Designing a minibinder against an SCF ubiquitin ligase subunit

The target is an E3 ubiquitin ligase complex SCF subunit from Hymenoscyphus, possibly a single domain of it.

Target sequence: MSSSATTILTLVSEDRVNVLVDKDAISGRSSLISDLLADLDEAAAEYPIPISKVKGDILKKVVEWCEHHKDDASEPQNLAGKKVSTWDQEFFNNEDDVTFDIILAANFLEIKGLLHLGVKLVANQIRGLNAQQIREKFGLEDDLTPEEKDRIRRENAWADDL

Starting binder sequence: MSYEELSEEEREEVEFILELFADLHEIAEEILAQLEEEEEGEGGGDIEEVREIIREIQEEAEEFIESLPKNDPPYVALIIRWLRRLYKIVKR

Folding the sequences together gives this model.
């Protein structure tokens, strides 16, 4: 008797793109949407929900992430030391502006899991680029000073404990 | 309104933001160390910019702890801005 059909919400982006999303997927990940739906009756939820600060192409990415993680356990509150799935890594394999736009959208929509993941991945990219510049500046690893080898070792430290 | 009076959910949110401050500070220090090693005696604009970012992080983290706020602007947006600034510096 309580078997419910999947409910679809329509989100409307800053540039007026309609983006359809599974209600449970988005409300389970976005406290902004969850709180909004808790304040509305069922009839109001049938109207498009304006998302005024997120462009359509970015909103589609955010929705994709939420739907992929729909059936996961509650969001990890702590991403330190946790392995990032291959899917999540590929999800963030975007041009720089898209990546930062996704992170900004996650913040606006209050999607802490996506926000944490995005921040962690950018932080890792920064550390990786910094270590790469050290290698290019000083040539072969065997020629590095002890301090430089320590920096490179720090870049790999989290991987060694996997 | 002290840290101890916060609910568990509020404490989790505060600890998340403090963790972001700490991570960003560590990353900025790593970048600064690398830039200083590359340039003997020449400060360059990037070194001073990273030092300014570190100072901003420290000041805002202290204000965040003192203000544990009801209506403050989202500190996460500020953290994202620092990430973008550091990313641009490293990418140069």
């Amino acid at each position: 008797m309580s078997s419910s059909a999947t409910t679809i919400l329509t989100l409307v982006s800053e540039d007026r793109v309609n983006v359809l999303v599974d209600k449970d997927a988005i409300s389970g990940r976005s406290s902004l949407i969850s709180d909004l739906l808790a304040d509305l009756d069922e009839a109001a939820a049938e109207y498009p929900i304006p998302i005024s600060k997120v462009k359509g192409d970015i909103l589609k990415k955010v929705v994709e992430w939420c739907e992929h993680h729909k059936d996961d356990a509650s969001e990890p509150q702590n991403l330190a030391g946790k392995k990032v799935s291959t899917w999540d890594q590929e999800f963030f394999n975007n041009e720089d502006d898209v990546t930062f736009d996704i992170i900004l959208a996650a913040n606006f929509l209050e999607i802490k899991g996506l926000l944490h993941l995005g921040v962690k991945l950018v932080a890792n990219q920064i550390r990786g680029l910094n270590a790469q510049q050290i290698r290019e500046k000083f040539g072969l690893e065997d020629d590095l000073t002890p301090e430089e080898k320590d920096r490179i070792r720090r870049e790999n430290a989290w991987a060694d404990d996997l | 309104m002290s840290y101890e009076e916060l609910s568990e959910e509020e404490r989790e949110e505060v600890e998340f933001i403090l963790e972001l401050f700490a991570d960003l500070h560590e990353i900025a220090e790593e970048i600064l160390a690398q830039l200083e090693e590359e340039e003997e005696g020449e400060g360059g604009g990037d070194i001073e910019e990273v030092r300014e970012i570190i100072r901003e992080i420290q000041e805002e983290a202290e204000e965040f702890i003192e203000s544990l706020p009801k209506n403050d602007p989202p500190y996460v947006a500020l953290i994202i801005r620092w990430l973008r600034r550091l990313y641009k510096i490293v990418k140069r």

All structures and outcomes here are computed by a model that predicts how proteins fit together; none is measured.

What happens with E to W at position 26, where the binder's first helix forms a salt bridge with target R127?

Prediction: The mutant ranks lower than the start, and the model cannot place it reliably. A bulky ring may suit this polar spot poorly.

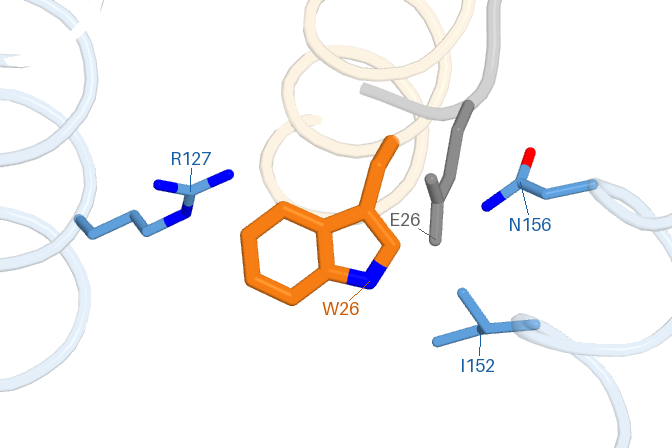
E to W at position 26 near target R127, I152 and N156, with the old side chain gray, the new one orange and target residues blue. Each close-up shows one of several predicted models, with close polar atoms joined by dashes; the description keeps to bonds found in a majority of the models.

What about D to E at position 23 with P to K at position 73? Binder D23 only grazes target R127, and P73, in the binder's third helix, has no lasting contact.

Prediction: Predicted binding is stronger, and this becomes the current lead. Binder E23 forms a salt bridge with target R127, plausibly through its longer reach, while K73 finds no regular partner. Binder I80 and L83 also gain packing. Either change could be responsible.

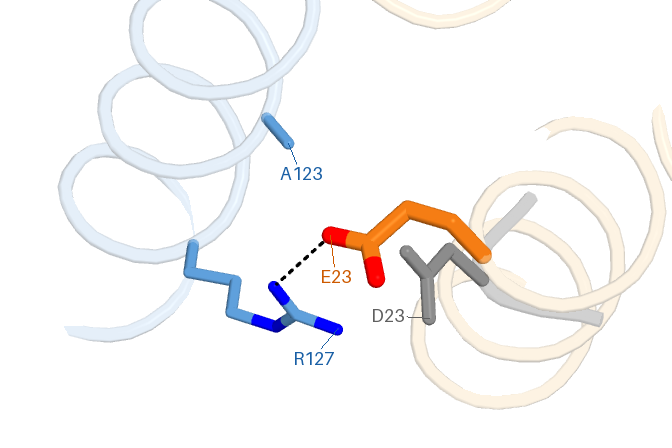
D to E at position 23, with target A123 and R127.

How does the binder respond to I to Y at position 27 with R to V at position 84? Its I27 rests against target A123 and I126, while its R84 pairs with target D97 and lies against F100.

Prediction: It ranks far lower than the current lead, with no dependable placement. Tyrosine may crowd a snug site, or valine may be too short to replace arginine's contacts.

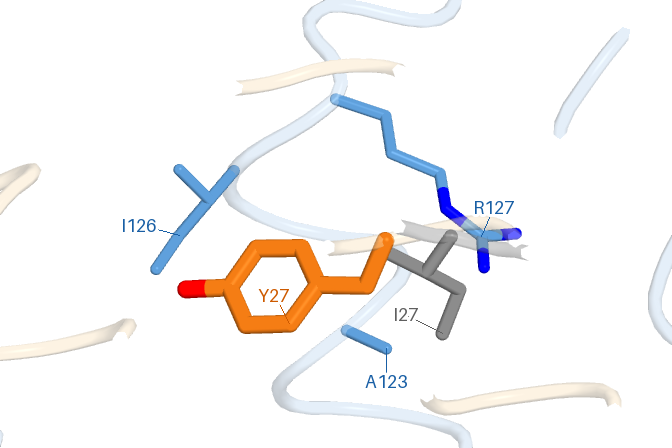
I to Y at position 27, with target A123, I126 and R127.

Does D to Y at position 72 matter, given that this third-helix aspartate makes no consistent target contact?

Prediction: The change is predicted to be helpful and is kept. The tyrosine has no consistent contact either, but neighboring binder K73 now hydrogen bonds with target N107 and F108, while binder I80 loses some packing. The benefit may come indirectly, from how the helix sits.

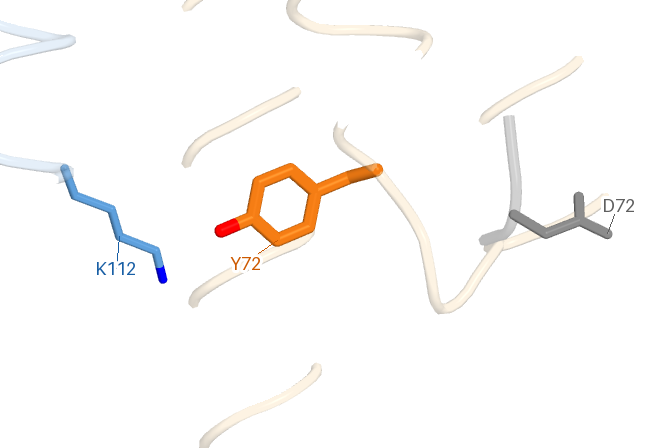
D to Y at position 72 near target K112, with the old binder laid onto the new pose.

What follows from Y to F at position 87? This third-helix tyrosine hydrogen bonds to target D96 and packs against D96, F100, I126 and L129.

Prediction: The ranking hardly moves, so the current lead stays. Phenylalanine loses the hydrogen bond and target L129 but keeps the other packing, suggesting that the hydroxyl is dispensable.

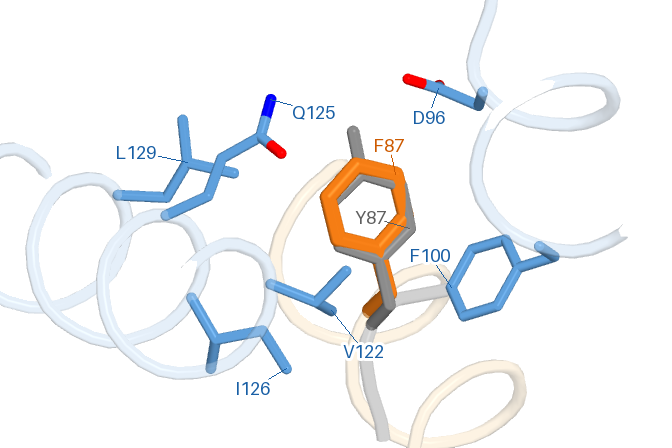
Y to F at position 87, with target D96, F100, I126 and L129.

How does E to V at position 38 fare, where the first helix touches target K137?

Prediction: The mutant ranks higher and becomes the current lead. Valine touches the same lysine and no new contact appears, so the contacts leave the gain unexplained.

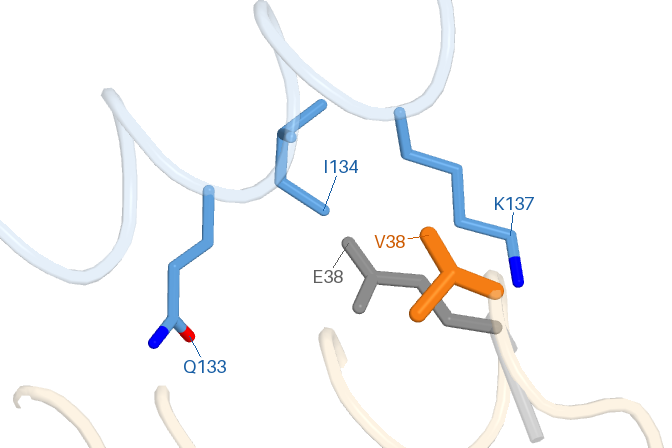
E to V at position 38, with target Q133, I134 and K137.

What comes of combining E to M at position 12, E to R at position 26 and Y to L at position 87? Binder E12 brushes target Q77, E26 pairs with target R127, and Y87 sits against target D96, F100, I126 and L129.

Prediction: Together they are predicted to be harmless, but they are not kept. Methionine has no stable contact, arginine puts a like charge near target R127, and leucine retains much of the ring's packing. The salt bridge at position 26 seems expendable, unless new packing by binder K73 and K91 offsets its loss.

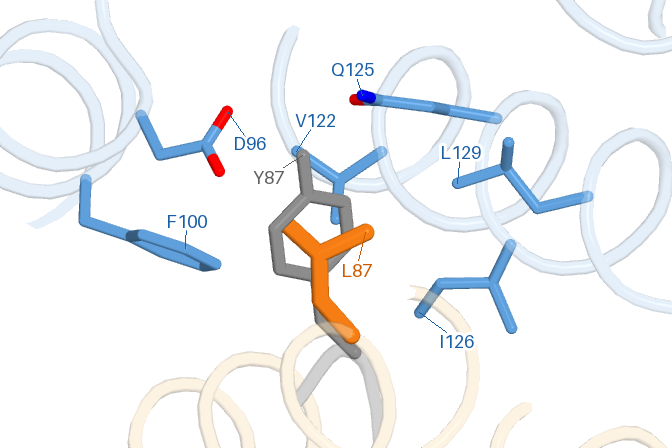
Y to L at position 87, with target D96, F100, Q125 and I126.

What about I to V at position 31, L to Y at position 35 and Y to F at position 87? Binder I31 lies against target I126, L35 has no regular partner, and Y87 hydrogen bonds to target D96.

Prediction: This mutant is more likely to bind, by the model, and all three changes carry forward. Binder Y35 hydrogen bonds to target Q133, V31 makes only light contact, and F87 keeps the ring's packing. Binder E23 switches from target R127 to a hydrogen bond with H116. The new bonds may help, though the credit cannot be assigned.

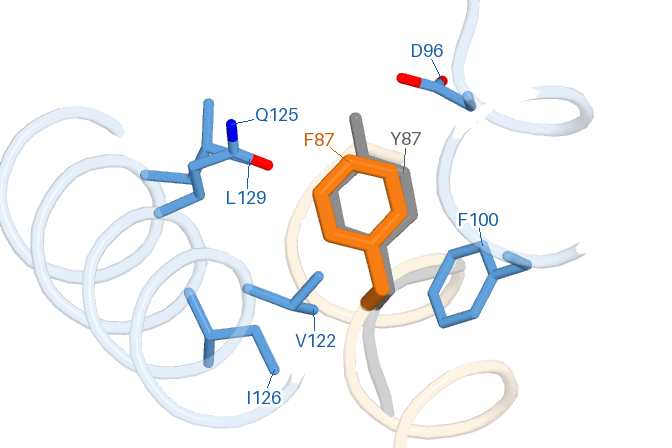
Y to F at position 87, among target D96, F100, I126 and L129.

What is the effect of E to K at position 19 with I to W at position 89? The old residues just skim target H116 and Q133, respectively.

Prediction: Predicted binding is about the same, and neither change is kept. Both replacements still only skim those partners, so these positions probably contribute little.

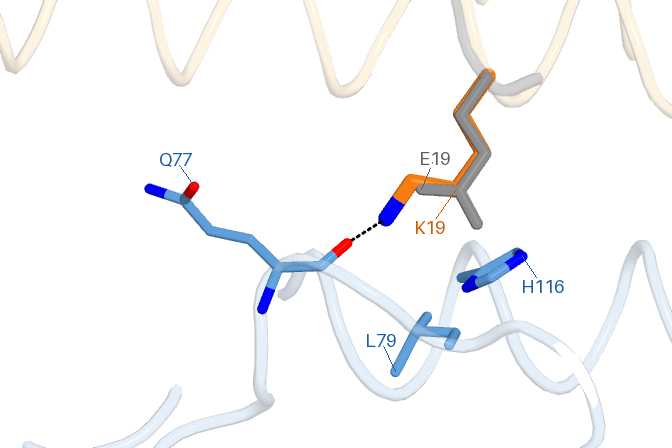
E to K at position 19 near target Q77, L79 and H116, with the old binder laid onto the new pose.

How do L to E at position 83 and R to F at position 92 fare together? Binder L83 nestles among target F100, V119, V122 and I126, and the terminal R92 makes a backbone hydrogen bond to target Q133.

Prediction: The mutant is far less likely to bind, by the model, which finds no convincing arrangement. Burying a charge in a hydrophobic patch is the likeliest cause, although that change is not tested alone.

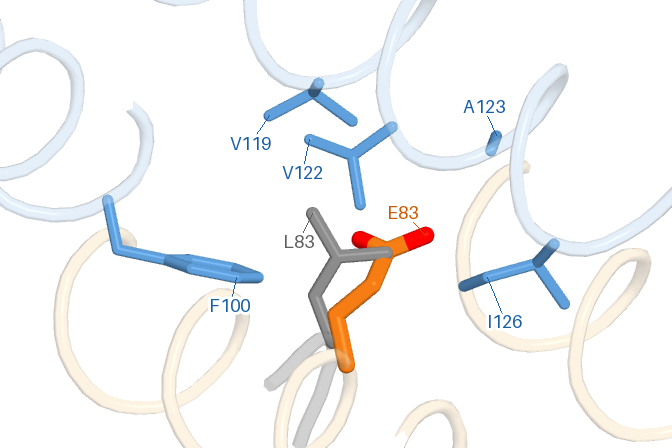
L to E at position 83 among target F100, V119, V122 and I126, with the mutant laid onto the earlier design's pose.

What does K to E at position 73 do? The lysine hydrogen bonds with target N107 and F108, forms a salt bridge with E110, and packs against each.

Prediction: Predicted binding is weaker. Glutamate keeps only faint contact with target N107 and F108, and E110 probably repels it. Lysine stays.

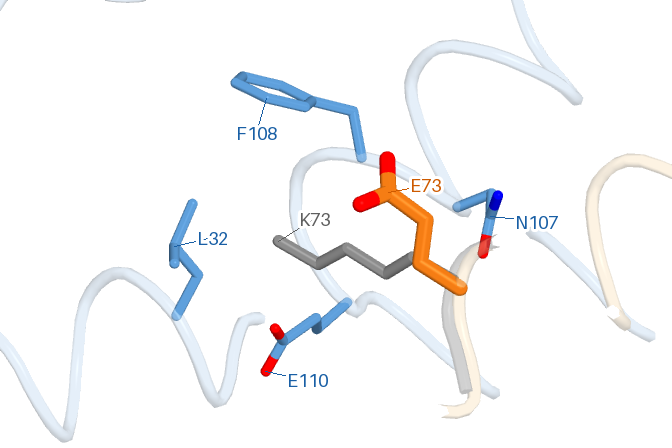
K to E at position 73, with target N107, F108 and E110.

Do E to D at position 13 and R to K at position 84 make a difference? Binder E13 forms a salt bridge with target K112, and R84 leans on target F100.

Prediction: The mutant ranks about level with the current lead, which stays. Both contacts survive, as might be expected when similar side chains keep the same charges.

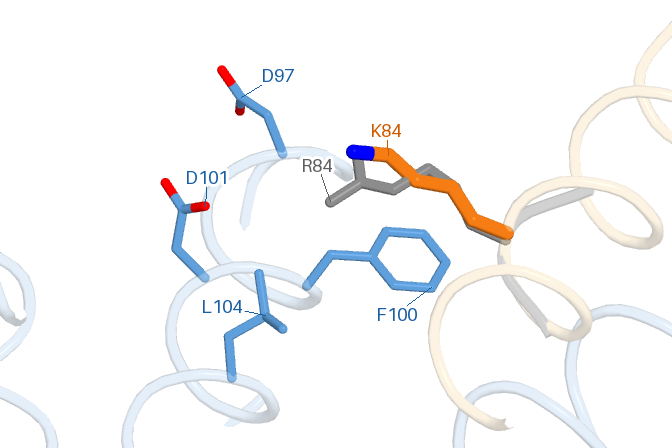
R to K at position 84, with target D97, F100, D101 and L104.

What happens with I to W at position 27 and V to S at position 76? Binder I27 now touches target I126 and R127, while V76, in the third helix, meets target N107 and L115.

Prediction: The pair is predicted to be very harmful and is dropped. Tryptophan reaches target V119, A123 and R127 but leaves I126; serine hydrogen bonds to target N107 but leaves L115. Binder K73 also loses contacts. An oversized ring may shift the binder, though serine's polarity could contribute.

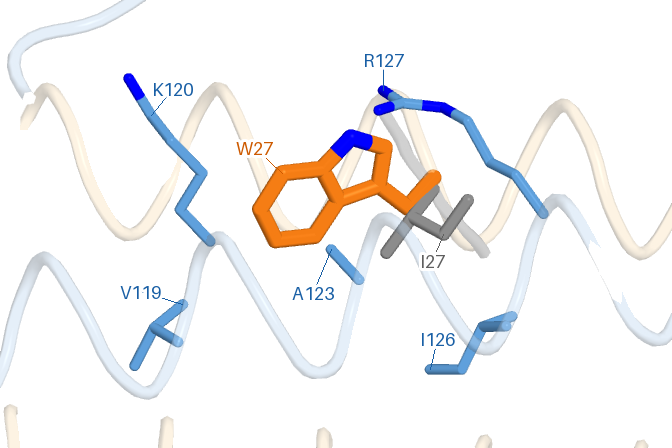
I to W at position 27, with target V119, A123, I126 and R127.

And E to K at position 66, a second-helix site with no persistent target contact?

Prediction: The charge reversal is predicted to be harmless and is not adopted. Lysine also stays clear of the target, which probably explains the tolerance.

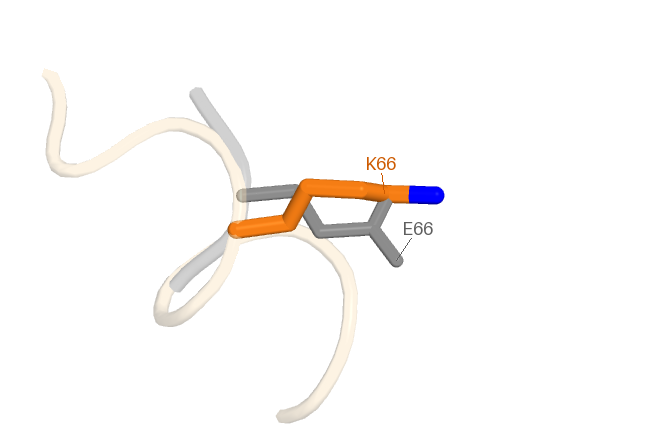
E to K at position 66, with no target residue close enough to draw.

What does R to K at position 84 do alone, where arginine lies against target F100?

Prediction: The ranking is essentially unchanged, and arginine stays. Lysine meets the same ring, suggesting that either long hydrocarbon stem serves.

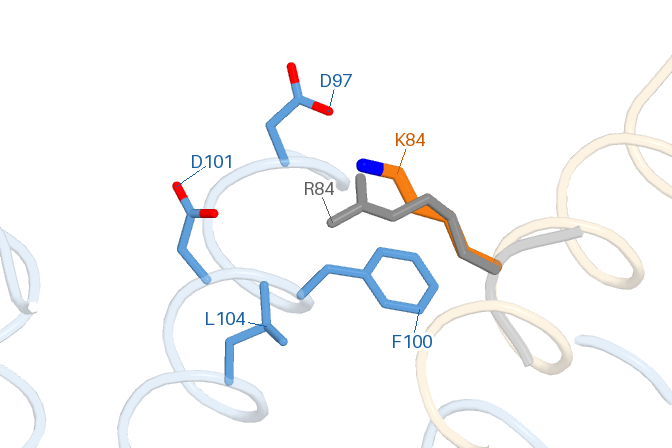
R to K at position 84, beside target D97, F100, D101 and L104.

How about K to F at position 91? This lysine, at the end of the third helix, forms a salt bridge with target D96 and touches L129.

Prediction: The mutant ranks lower and is set aside. Phenylalanine packs against target Q125, I126 and L129, but the salt bridge disappears and binder F87 and V90 lose packing. The ring may compete with its neighbors for the same surface.

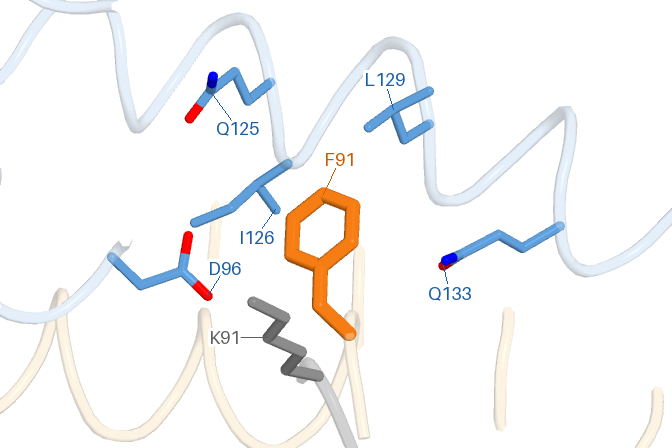
K to F at position 91, with target D96, Q125, I126 and L129.

What results from I to V at position 27 with V to A at position 76? Binder I27 contacts target I126 and R127, and V76 contacts target N107 and L115.

Prediction: Predicted binding is stronger, and both changes are kept. Valine adds target A123, while alanine only brushes its partners. Binder E13 and Y72 gain packing against target K112, and binder I80 against target L115. Smaller side chains may let the helices settle closer, but neither change is isolated.

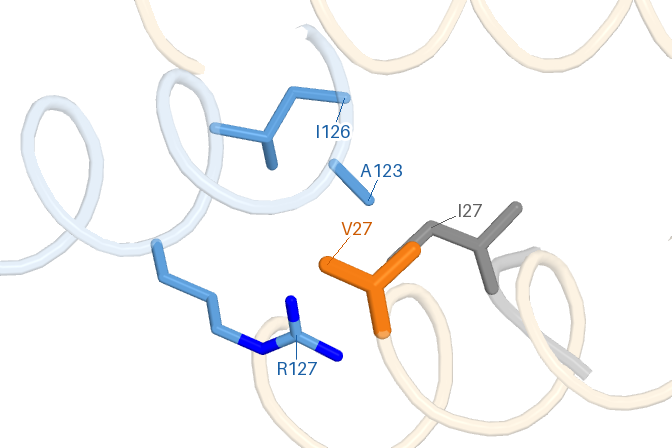
I to V at position 27, with target A123, I126 and R127.

This mutant is the best design overall and ranks far higher than the start. It carries E23, V27, V31, Y35, V38, Y72, K73, A76 and F87.

Final binder sequence: MSYEELSEEEREEVEFILELFAELHEVAEEVLAQYEEVEEGEGGGDIEEVREIIREIQEEAEEFIESLPKNYKPYAALIIRWLRRLFKIVKR

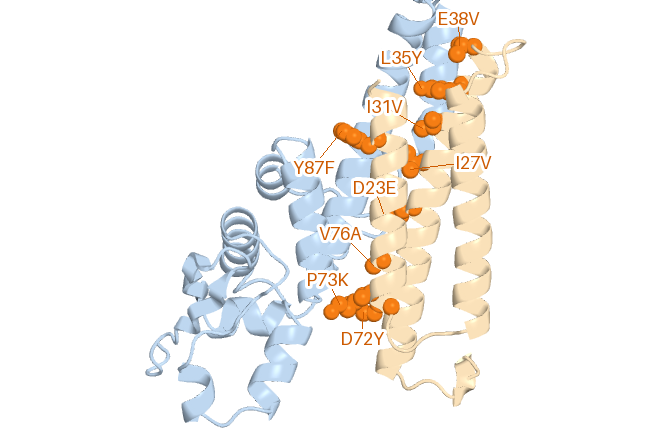
The final complex, with the target pale blue, the binder pale orange and side chains that differ from the start as orange spheres.

The predictions favor a hydrophobic face on the binder's first and third helices. Binder F16 and L20 cover the area around target L115 and H116, while binder I80, L83, F87 and V90 cover target F100, I103, L104, V119, V122, I126 and L129. Modest nonpolar side chains are favored at binder positions 27 and 76, at least together, and position 87 appears to need packing more than a hydroxyl.

Around that face, the predictions favor binder lysines at 73 and 91, opposite target E110 and D96. The best design also has acids at 13 and 30 facing target K112 and R127, and a glutamate at 23 bonding to target H116. Arginine or lysine serves at binder position 84. The model argues against large aromatic rings at binder positions 26, 27 and 91 and negative charge at 73 and 83, though the evidence for 27 and 83 comes from combined changes.